# Designing an antibody Fv against a Bacillota DUF1659 protein

The target, a DUF1659 domain-containing protein from a Bacillota bacterium: MPVTKVALDSRLQVRYQTGVNEQGDPVYSTRNLGSVRADSDDQSLWTVAAVIAGLQQLPVAEVRRVDYAVLTETP

The starting Fv, numbered sequentially along each chain: VH: EVQLQQSGPELVKPGASVKMSCKASGYTFTFFFSHWVKQKPGQGLEWIGYILVLFDATKYNEKFKGKATLTSDKSSSTAYMELSSLASEDSAVYYCARGWLLSTFDYWGQGTLVTVSA VL: NIMMTQSPSSLAVSAGEKVTMSCKSSQSLIDDDADDADLAWYQQKPGQSPKLLIYWASNRFSGVPDRFTGSGSGTDFTLTISSVQAEDLAVYYCHQSFFSWTFGGGTKLEIK

Backbone model:
């Protein structure tokens, strides 16, 4: 049976430092900025994340893109 | 103060089109998603789509593809939605909302009532 | 498509009582390593536009009284009003933004 890949929305996240622990190591948090189109280009997503993180004045450690898809049987 | 001011009510005939507006103030319009939401009288909320001016990006709920068209005007900080081929099921209040953090609608317009009547 | 189910569809309580309402999603609203679920709550008073109460399942939006508490994770979420005020007469909607945007059917709160 042929299989079709159906892209779902992608998710845009930022990881930023929230503090340090008792050993002095950085402590991080990962925030979901939200759902974006699967066909969004990486540069646009980076720019959106940077704007949003800048408005929150948080030190961004990384920007993440999480892609999702469903595999289905082709009718 | 963040405000979204929507255009006034519309009474239209079946088959016509209507274009409504949502004027933003109190924030940098181009950095935020502008979302649109439908609410039929006495019923729940239904997401239509968004526009993000910074990247000229739009996304539509599949149910509204071909029905709704989202545009914007940077110079007037105004988002627009056009509804085409109007039918009785399109009679509703239509809200615009600002998308903060992409995922939440932190400020809403007052709504535009569209009534489709033969 | 993520389906959102709210219960009850309506309820009536006396002022000062505690109210709890439920929102369930057809699939998880949180990634493995994310801190928060993509679940929000909105309040819509009669004749008004909706307004944001809770984002990321449990974070109160600016200006929201602390009697409103969001909780839950994964697929099961709860909005609690610890001591209902007359002004809380509204329909409450949950809203997922994990994949696209979907609202629940609403819970109507009436004050006896």
């Amino acid at each position: 049976m042929p299989v079709t890949k159906v892209a779902l929305d992608s998710r845009l996240q930022v990881r930023y430092q929230t503090g340090v622990n008792e050993q002095g190591d950085p402590v991080y948090s990962t925030r979901n900025l939200g759902s974006v189109r699967a066909d969004s280009d990486d540069q646009s997503l980076w720019t959106v994340a940077a704007v949003i993180a800048g408005l929150q004045q948080l030190p961004v450690a990384e920007v993440r893109r999480v892609d999702y898809a469903v595999l289905t049987e082709t009718p | 103060e963040v405000q979204l001011q929507q255009s006034g009510p519309e009474l239209v005939k079946p088959g016509a089109s209507v274009k409504m507006s949502c004027k933003a103030s109190g924030y940098t319009f181009t950095f935020f998603f502008s979302h649109w939401v439908k609410q039929k009288p006495g019923q729940g909320l239904e997401w239509i789509g968004y526009i993000l001016v910074l990247f000229d990006a739009t996304k539509y709920n599949e149910k509204f593809k071909g029905k709704a068209t989202l545009t914007s005007d940077k110079s007037s900080s105004t988002a627009y939605m056009e509804l085409s081929s109007l039918a009785s099921e399109d009679s509703a209040v239509y809200y615009c909302a600002r998308g903060w953090l992409l995922s939440t609608f932190d400020y809403w317009g007052q709504g535009t009532l569209v009534t489709v009547s033969a | 498509n993520i389906m959102m189910t709210q219960s009850p569809s309506s309820l009536a309580v006396s002022a000062g009582e505690k109210v709890t309402m439920s929102c369930k999603s057809s699939q998880s609203l949180i990634d493995d390593d994310a801190d928060d679920a993509d679940l929000a709550w909105y309040q819509q008073k009669p004749g008004q536009s909706p307004k944001l109460l809770i984002y990321w399942a449990s974070n109160r939006f600016s200006g929201v009284p602390d009697r409103f508490t969001g909780s839950g994770s994964g697929t099961d979420f709860t909005l609690t009003i610890s001591s209902v005020q007359a002004e809380d007469l509204a329909v409450y909607y949950c809203h997922q933004s994990f994949f696209s945007w979907t609202f629940g059917g609403g819970t109507k709160l009436e004050i006896k």

All structures and binding effects described here are computed predictions, and none has been measured.

## 1. Light D31E

Q: Light Asp31, in CDR-L1, forms a salt bridge with target Arg11 and hydrogen bonds with target Gln13 and Tyr68. What does lengthening it do?

A: By the model, the variant is less likely to bind, so the starting design remains the current lead. No reliable pose emerges. Glutamate keeps the charge, so reach probably matters here.

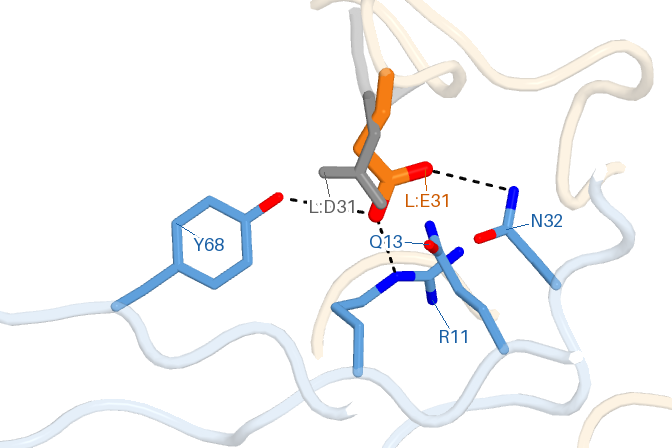
Light D31E beside target Arg11, Gln13 and Tyr68, with the old side chain gray, the new one orange and the target blue. In every panel, a dashed line is a polar contact in that particular model; some don't hold up in repeat predictions, and the text doesn't count them.

## 2. Heavy L101V, light F98M

Q: Heavy Leu101, in CDR-H3, rests against target Ile52 and Gln56. Light Phe98, in CDR-L3, lies against target Arg11 and hydrogen-bonds to it through the backbone. How do valine and methionine fare?

A: Binding is predicted to be less likely, and both are dropped. The model cannot place the Fv with confidence, leaving the cause unresolved.

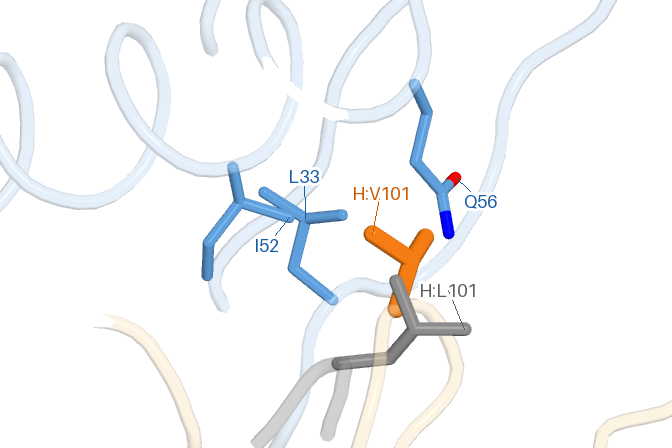
Heavy L101V near target Leu33, Ile52 and Gln56.

## 3. Heavy L52F/L102I

Q: Heavy Leu52, in CDR-H2, grazes target Val48, and heavy Leu102, in CDR-H3, grazes target Leu33. What follows from reshaping both?

A: This variant is more likely to bind, by the model, and becomes the current lead. Heavy Phe52 and Phe33 now meet target Val48. Heavy Ile102 contacts target Leu33, Gly34, Val48 and Ile52, and pairs backbones with Leu33. Together they probably fill the greasy surface between strand and helix better.

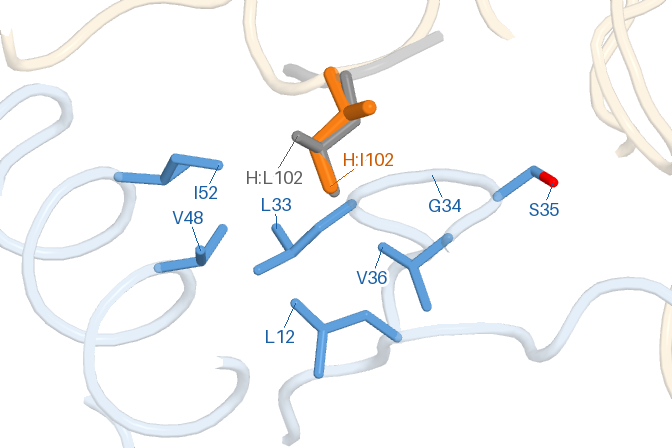
Heavy L102I among target Leu33, Gly34, Val48 and Ile52.

## 4. Heavy L101N

Q: Heavy Leu101 now leans on target Leu33. What happens with a polar residue of similar size?

A: The model finds binding about equally likely, and the current lead stays. Asparagine still touches target Leu33, suggesting that this contact does not require leucine.

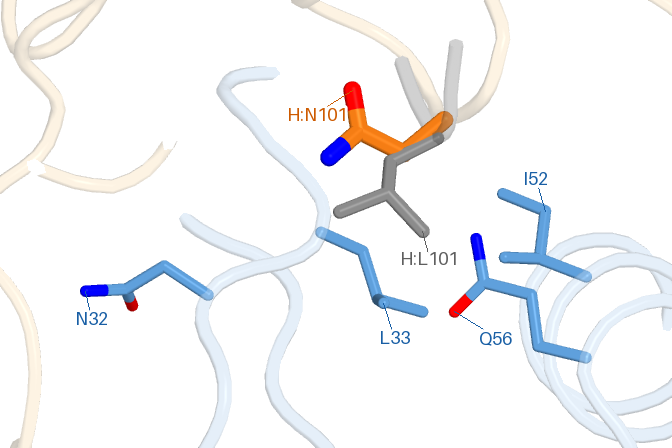
Heavy L101N near target Leu33, Ile52 and Gln56.

## 5. Heavy F31N

Q: Heavy Phe31, in CDR-H1, covers Val51 and Leu55 on the target's helix. What does a small amide do there?

A: It makes binding more likely in the model and joins the current lead. Heavy Asn31 touches only target Val51, while light Ser97 and Phe98 gain backbone hydrogen bonds to target Ser35. Removing the ring may let the Fv settle differently.

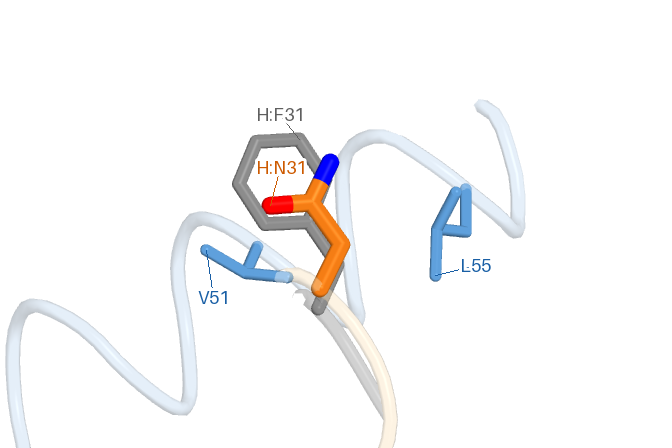
Heavy F31N beside target Val51 and Leu55.

## 6. Heavy F55H/W100Y

Q: Heavy Phe55, in CDR-H2, sits against target Ser44 and Thr47, and heavy Trp100, in CDR-H3, against target Gln56. How do more polar rings compare?

A: The variant is far less likely to bind, by the model, and is discarded. Heavy Tyr100 gains a hydrogen bond to target Gln56, but heavy His55 loses target Thr47, and light Asp36 and Ser97 lose backbone bonds. Reduced nonpolar coverage at either position could be responsible.

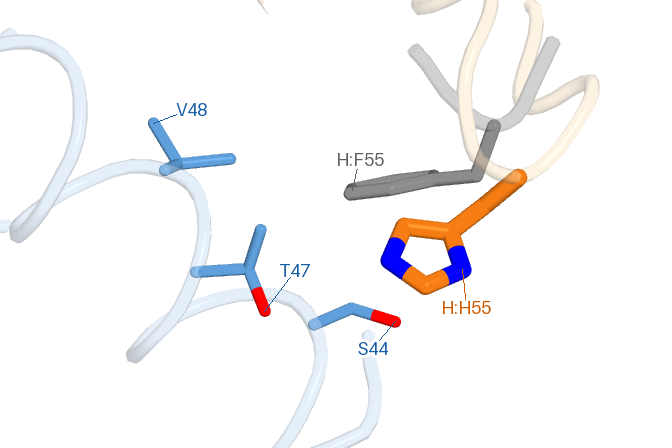
Heavy F55H near target Ser44, Thr47 and Val48.

## 7. Heavy N31V, light W101Y

Q: Heavy Asn31 touches target Val51, and light Trp101, in CDR-L3, touches target Ser35. What do valine and tyrosine bring?

A: They make predicted binding less likely and are not kept. Both contacts persist, and tyrosine hydrogen-bonds to the backbone of target Ser35. Other bonds form too, but heavy Ile102 loses its backbone pairing with target Leu33, and light Asp36 and Ser97 also lose bonds. These losses may outweigh the gains.

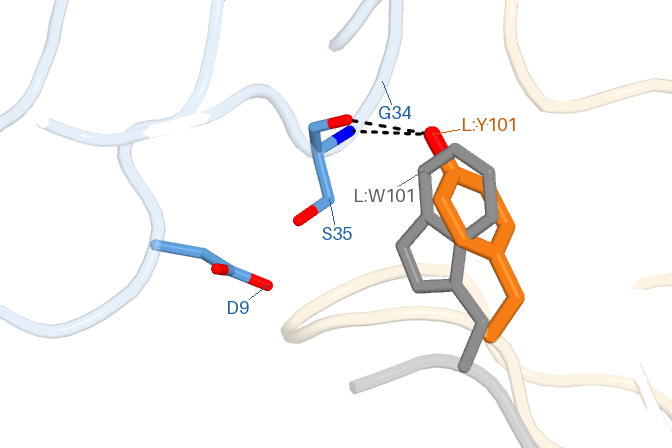
Light W101Y near target Gly34 and Ser35.

## 8. Heavy L54H, light D38N

Q: Heavy Leu54, in CDR-H2, only brushes target Thr47, while light Asp38, in CDR-L1, forms a salt bridge with target Arg11. What is the effect of changing both?

A: By the model, binding becomes far less likely, so the current lead holds. Histidine remains peripheral, and asparagine offers target Arg11 only a neutral hydrogen bond. The missing charge is the likelier cause, though this pair cannot establish that.

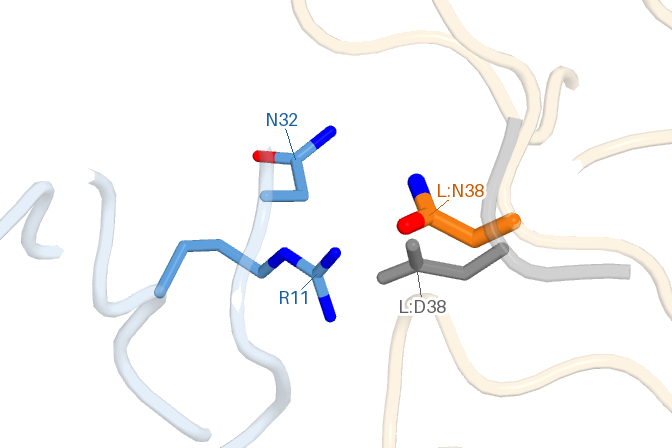
Light D38N beside target Arg11 and Asn32.

## 9. Heavy F32Y/F55L

Q: Heavy Phe32, in CDR-H1, contacts target Leu55, and heavy Phe55 contacts target Ser44 and Thr47. How does the helix receive tyrosine and leucine?

A: The model rates this variant more likely to bind, making it the current lead. The contacts are unchanged and do not explain the gain, but heavy position 55 evidently can do without a ring.

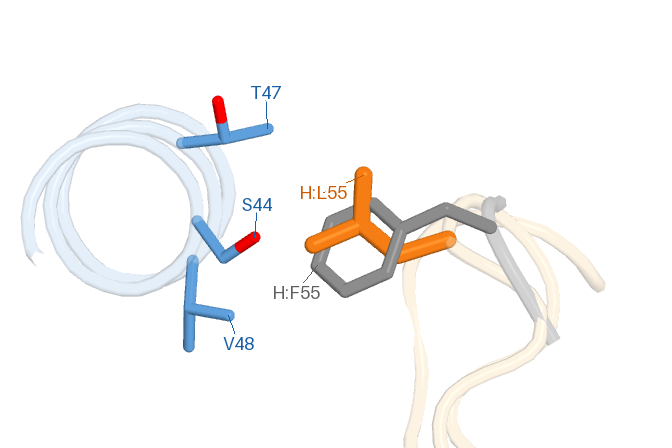
Heavy F55L near target Ser44, Thr47 and Val48.

## 10. Light D38G

Q: Light Asp38 still pairs with target Arg11. What happens without its side chain?

A: The variant is far less likely to bind, by the model, and is set aside. Glycine makes no lasting target contact. Together with the asparagine result, this suggests that the negative charge matters.

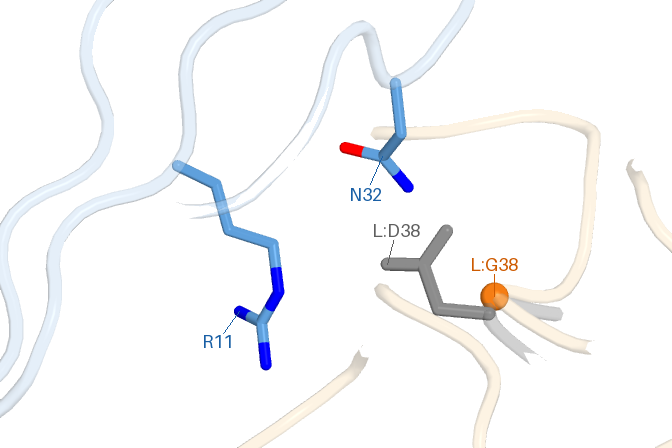
Light D38G beside target Arg11 and Asn32.

## 11. Heavy Y50H/F52H, light D35L/F99Y

Q: In CDR-H2, heavy Tyr50 skims target Ser35, Val36 and Arg37, and heavy Phe52 meets target Val48. Light Asp35 (CDR-L1) hydrogen-bonds to target Ser29, and light Phe99 (CDR-L3) contacts target Leu8, Asp9 and Tyr68. How does the combination fare?

A: Predicted binding is far less likely, and none is retained. The complex has no dependable arrangement. Adding polarity to packing residues while removing a hydrogen-bonding group may be too disruptive, but no single change can be blamed.

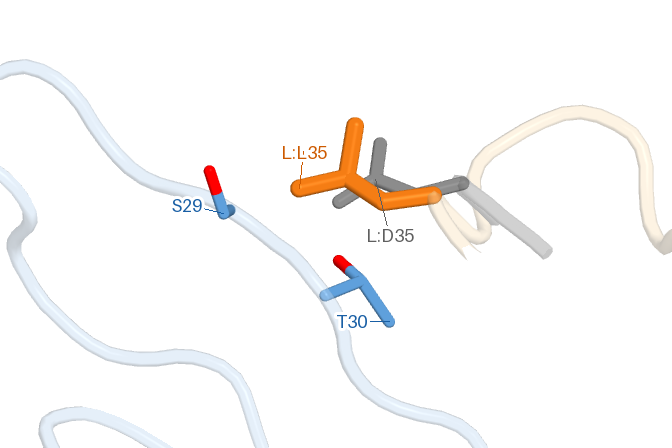
Light D35L near target Ser29 and Thr30.

## 12. Heavy L101N, light D32P

Q: Heavy Leu101 now contacts target Leu33, Ile52 and Gln56, while light Asp32, in CDR-L1, has no stable target partner. What do asparagine and proline do together?

A: They leave the variant less likely to bind in the model, and the current lead stands. Asparagine keeps only target Ile52. Proline makes no steady contact, but neighboring light Asp31 loses its bond to target Tyr68, perhaps because proline constrains the loop.

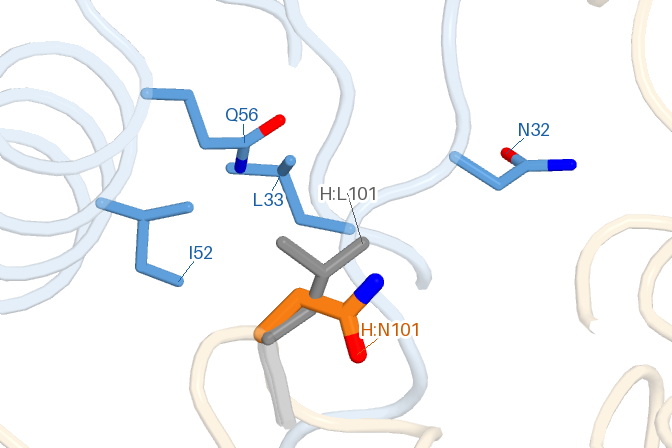
Heavy L101N, made with light D32P, near target Leu33, Ile52 and Gln56.

## 13. Heavy L101N

Q: What if heavy Leu101, with those same contacts, changes alone?

A: Binding is about as likely as before, by the model, so the change is not adopted. Asparagine again keeps only target Ile52, while new contacts from heavy Tyr50, Phe52 and Lys59 may compensate. This points to proline as the previous variant's liability.

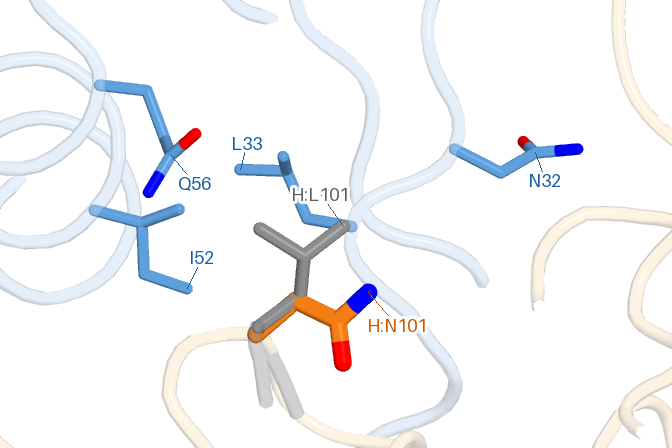
Heavy L101N alone, near target Leu33, Ile52 and Gln56.

## 14. Heavy V53P/A57D/L101N, light W101D

Q: Heavy Val53 and Ala57, in CDR-H2, make no persistent target contact. Heavy Leu101 touches target Leu33, Ile52 and Gln56, and light Trp101 now just grazes target Ser35. What does replacing them all do?

A: The result is more likely to bind, by the model, and becomes the current lead. Heavy Asp57 forms a salt bridge with target Arg37. Heavy Asn101 touches target Leu33 and hydrogen-bonds to target Gln56 and the Asn32 backbone. Heavy Pro53 and light Asp101 have no steady partners. The salt bridge plausibly helps, especially as L101N alone has little effect, but its contribution is not isolated.

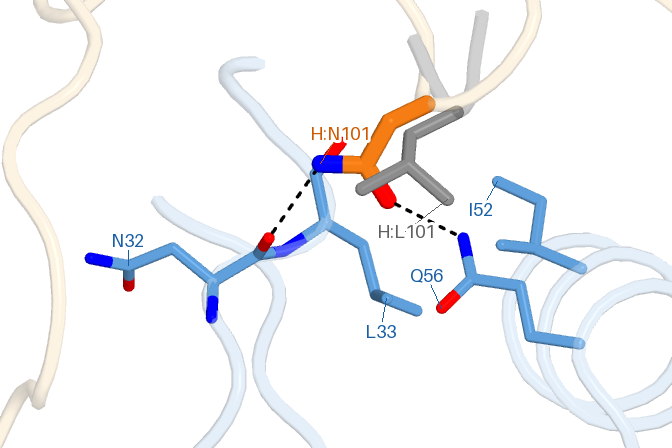
Heavy L101N among target Asn32, Leu33 and Gln56.

## 15. Light N59T/S100T

Q: Light Asn59, in CDR-L2, has no regular target contact, and light Ser100, in CDR-L3, makes a backbone hydrogen bond to target Asp9. How do threonines compare?

A: The modelled likelihood of binding is essentially unchanged, and neither is kept. Light Thr59 stays unengaged. Light Thr100 adds a hydrogen bond to target Asp9, possibly offset by light Ser97 losing its bond to target Arg11.

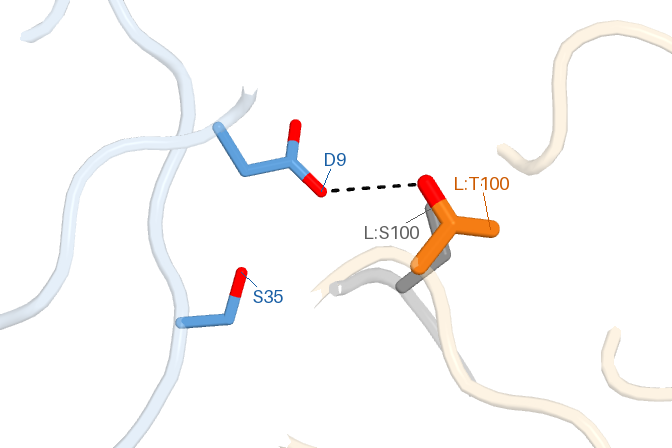
Light S100T, made with light N59T, near target Asp9 and Ser35.

## 16. Light I30Q/S100T

Q: Light Ile30, in CDR-L1, lacks a steady target partner, and light Ser100 bonds to target Asp9. What follows from this pairing?

A: The model finds binding about equally likely, so the current lead remains. Glutamine gains no partner, and threonine again adds its bond to target Asp9. That bond may be worth little in competition with water.

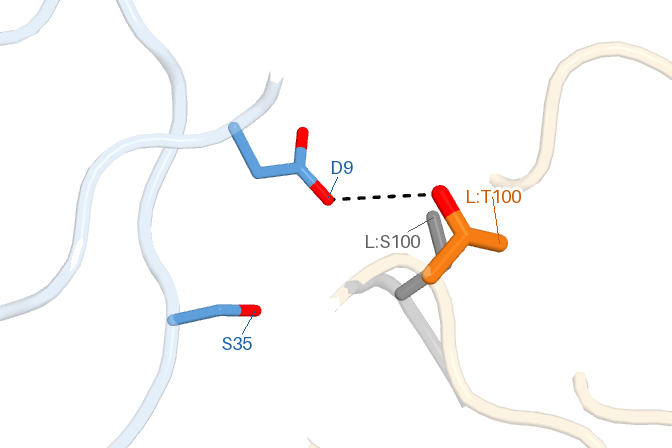
Light S100T, made with light I30Q, near target Asp9 and Ser35.

## What this target wants from a binder

Variant 14 is the best overall, with a confidently predicted interface, and is far more likely to bind than the starting design, by the model. It carries heavy F31N/F32Y/L52F/V53P/F55L/A57D/L101N/L102I and light W101D.

Final sequence: VH: EVQLQQSGPELVKPGASVKMSCKASGYTFTNYFSHWVKQKPGQGLEWIGYIFPLLDDTKYNEKFKGKATLTSDKSSSTAYMELSSLASEDSAVYYCARGWNISTFDYWGQGTLVTVSA VL: NIMMTQSPSSLAVSAGEKVTMSCKSSQSLIDDDADDADLAWYQQKPGQSPKLLIYWASNRFSGVPDRFTGSGSGTDFTLTISSVQAEDLAVYYCHQSFFSDTFGGGTKLEIK

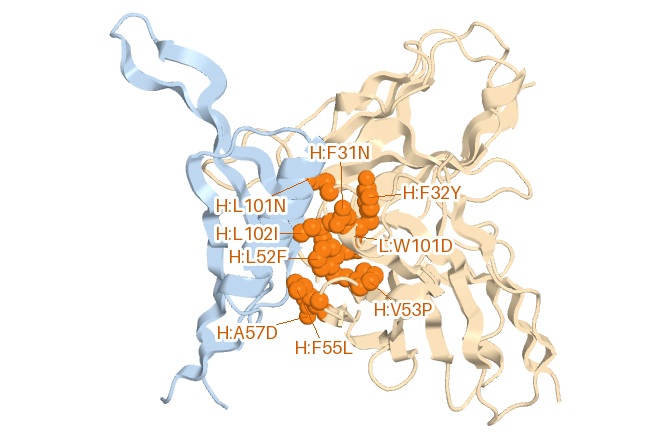
The final complex, with the target pale blue, the binder pale orange and changed side chains as orange spheres.

The predictions favor acidic side chains facing the target's arginines. The clearest cases are light Asp31 and Asp38 at target Arg11. Light Asp33 and heavy Asp57 also pair with target Arg64 and Arg37, while heavy Lys59 answers target Asp9.

They also favor nonpolar packing on the target's helix and nearby strand: heavy Phe33, Phe52 and Ile102 around target Val48, heavy Leu55 at target Ser44 and Thr47, and heavy Tyr32 at target Leu55. Asparagine suits heavy position 31 and is tolerated at heavy 101. Light Phe98 and Phe99 cover target Arg11 and Tyr68, respectively, and backbone hydrogen bonds tie the light loops to the target.

The predictions argue against lengthening light Asp31, removing the charge of light Asp38, or placing proline at light 32. Histidines in CDR-H2 appear only in poorly faring combinations, so they are suspect but untested alone. An extra hydrogen bond is not enough to make predicted binding more likely.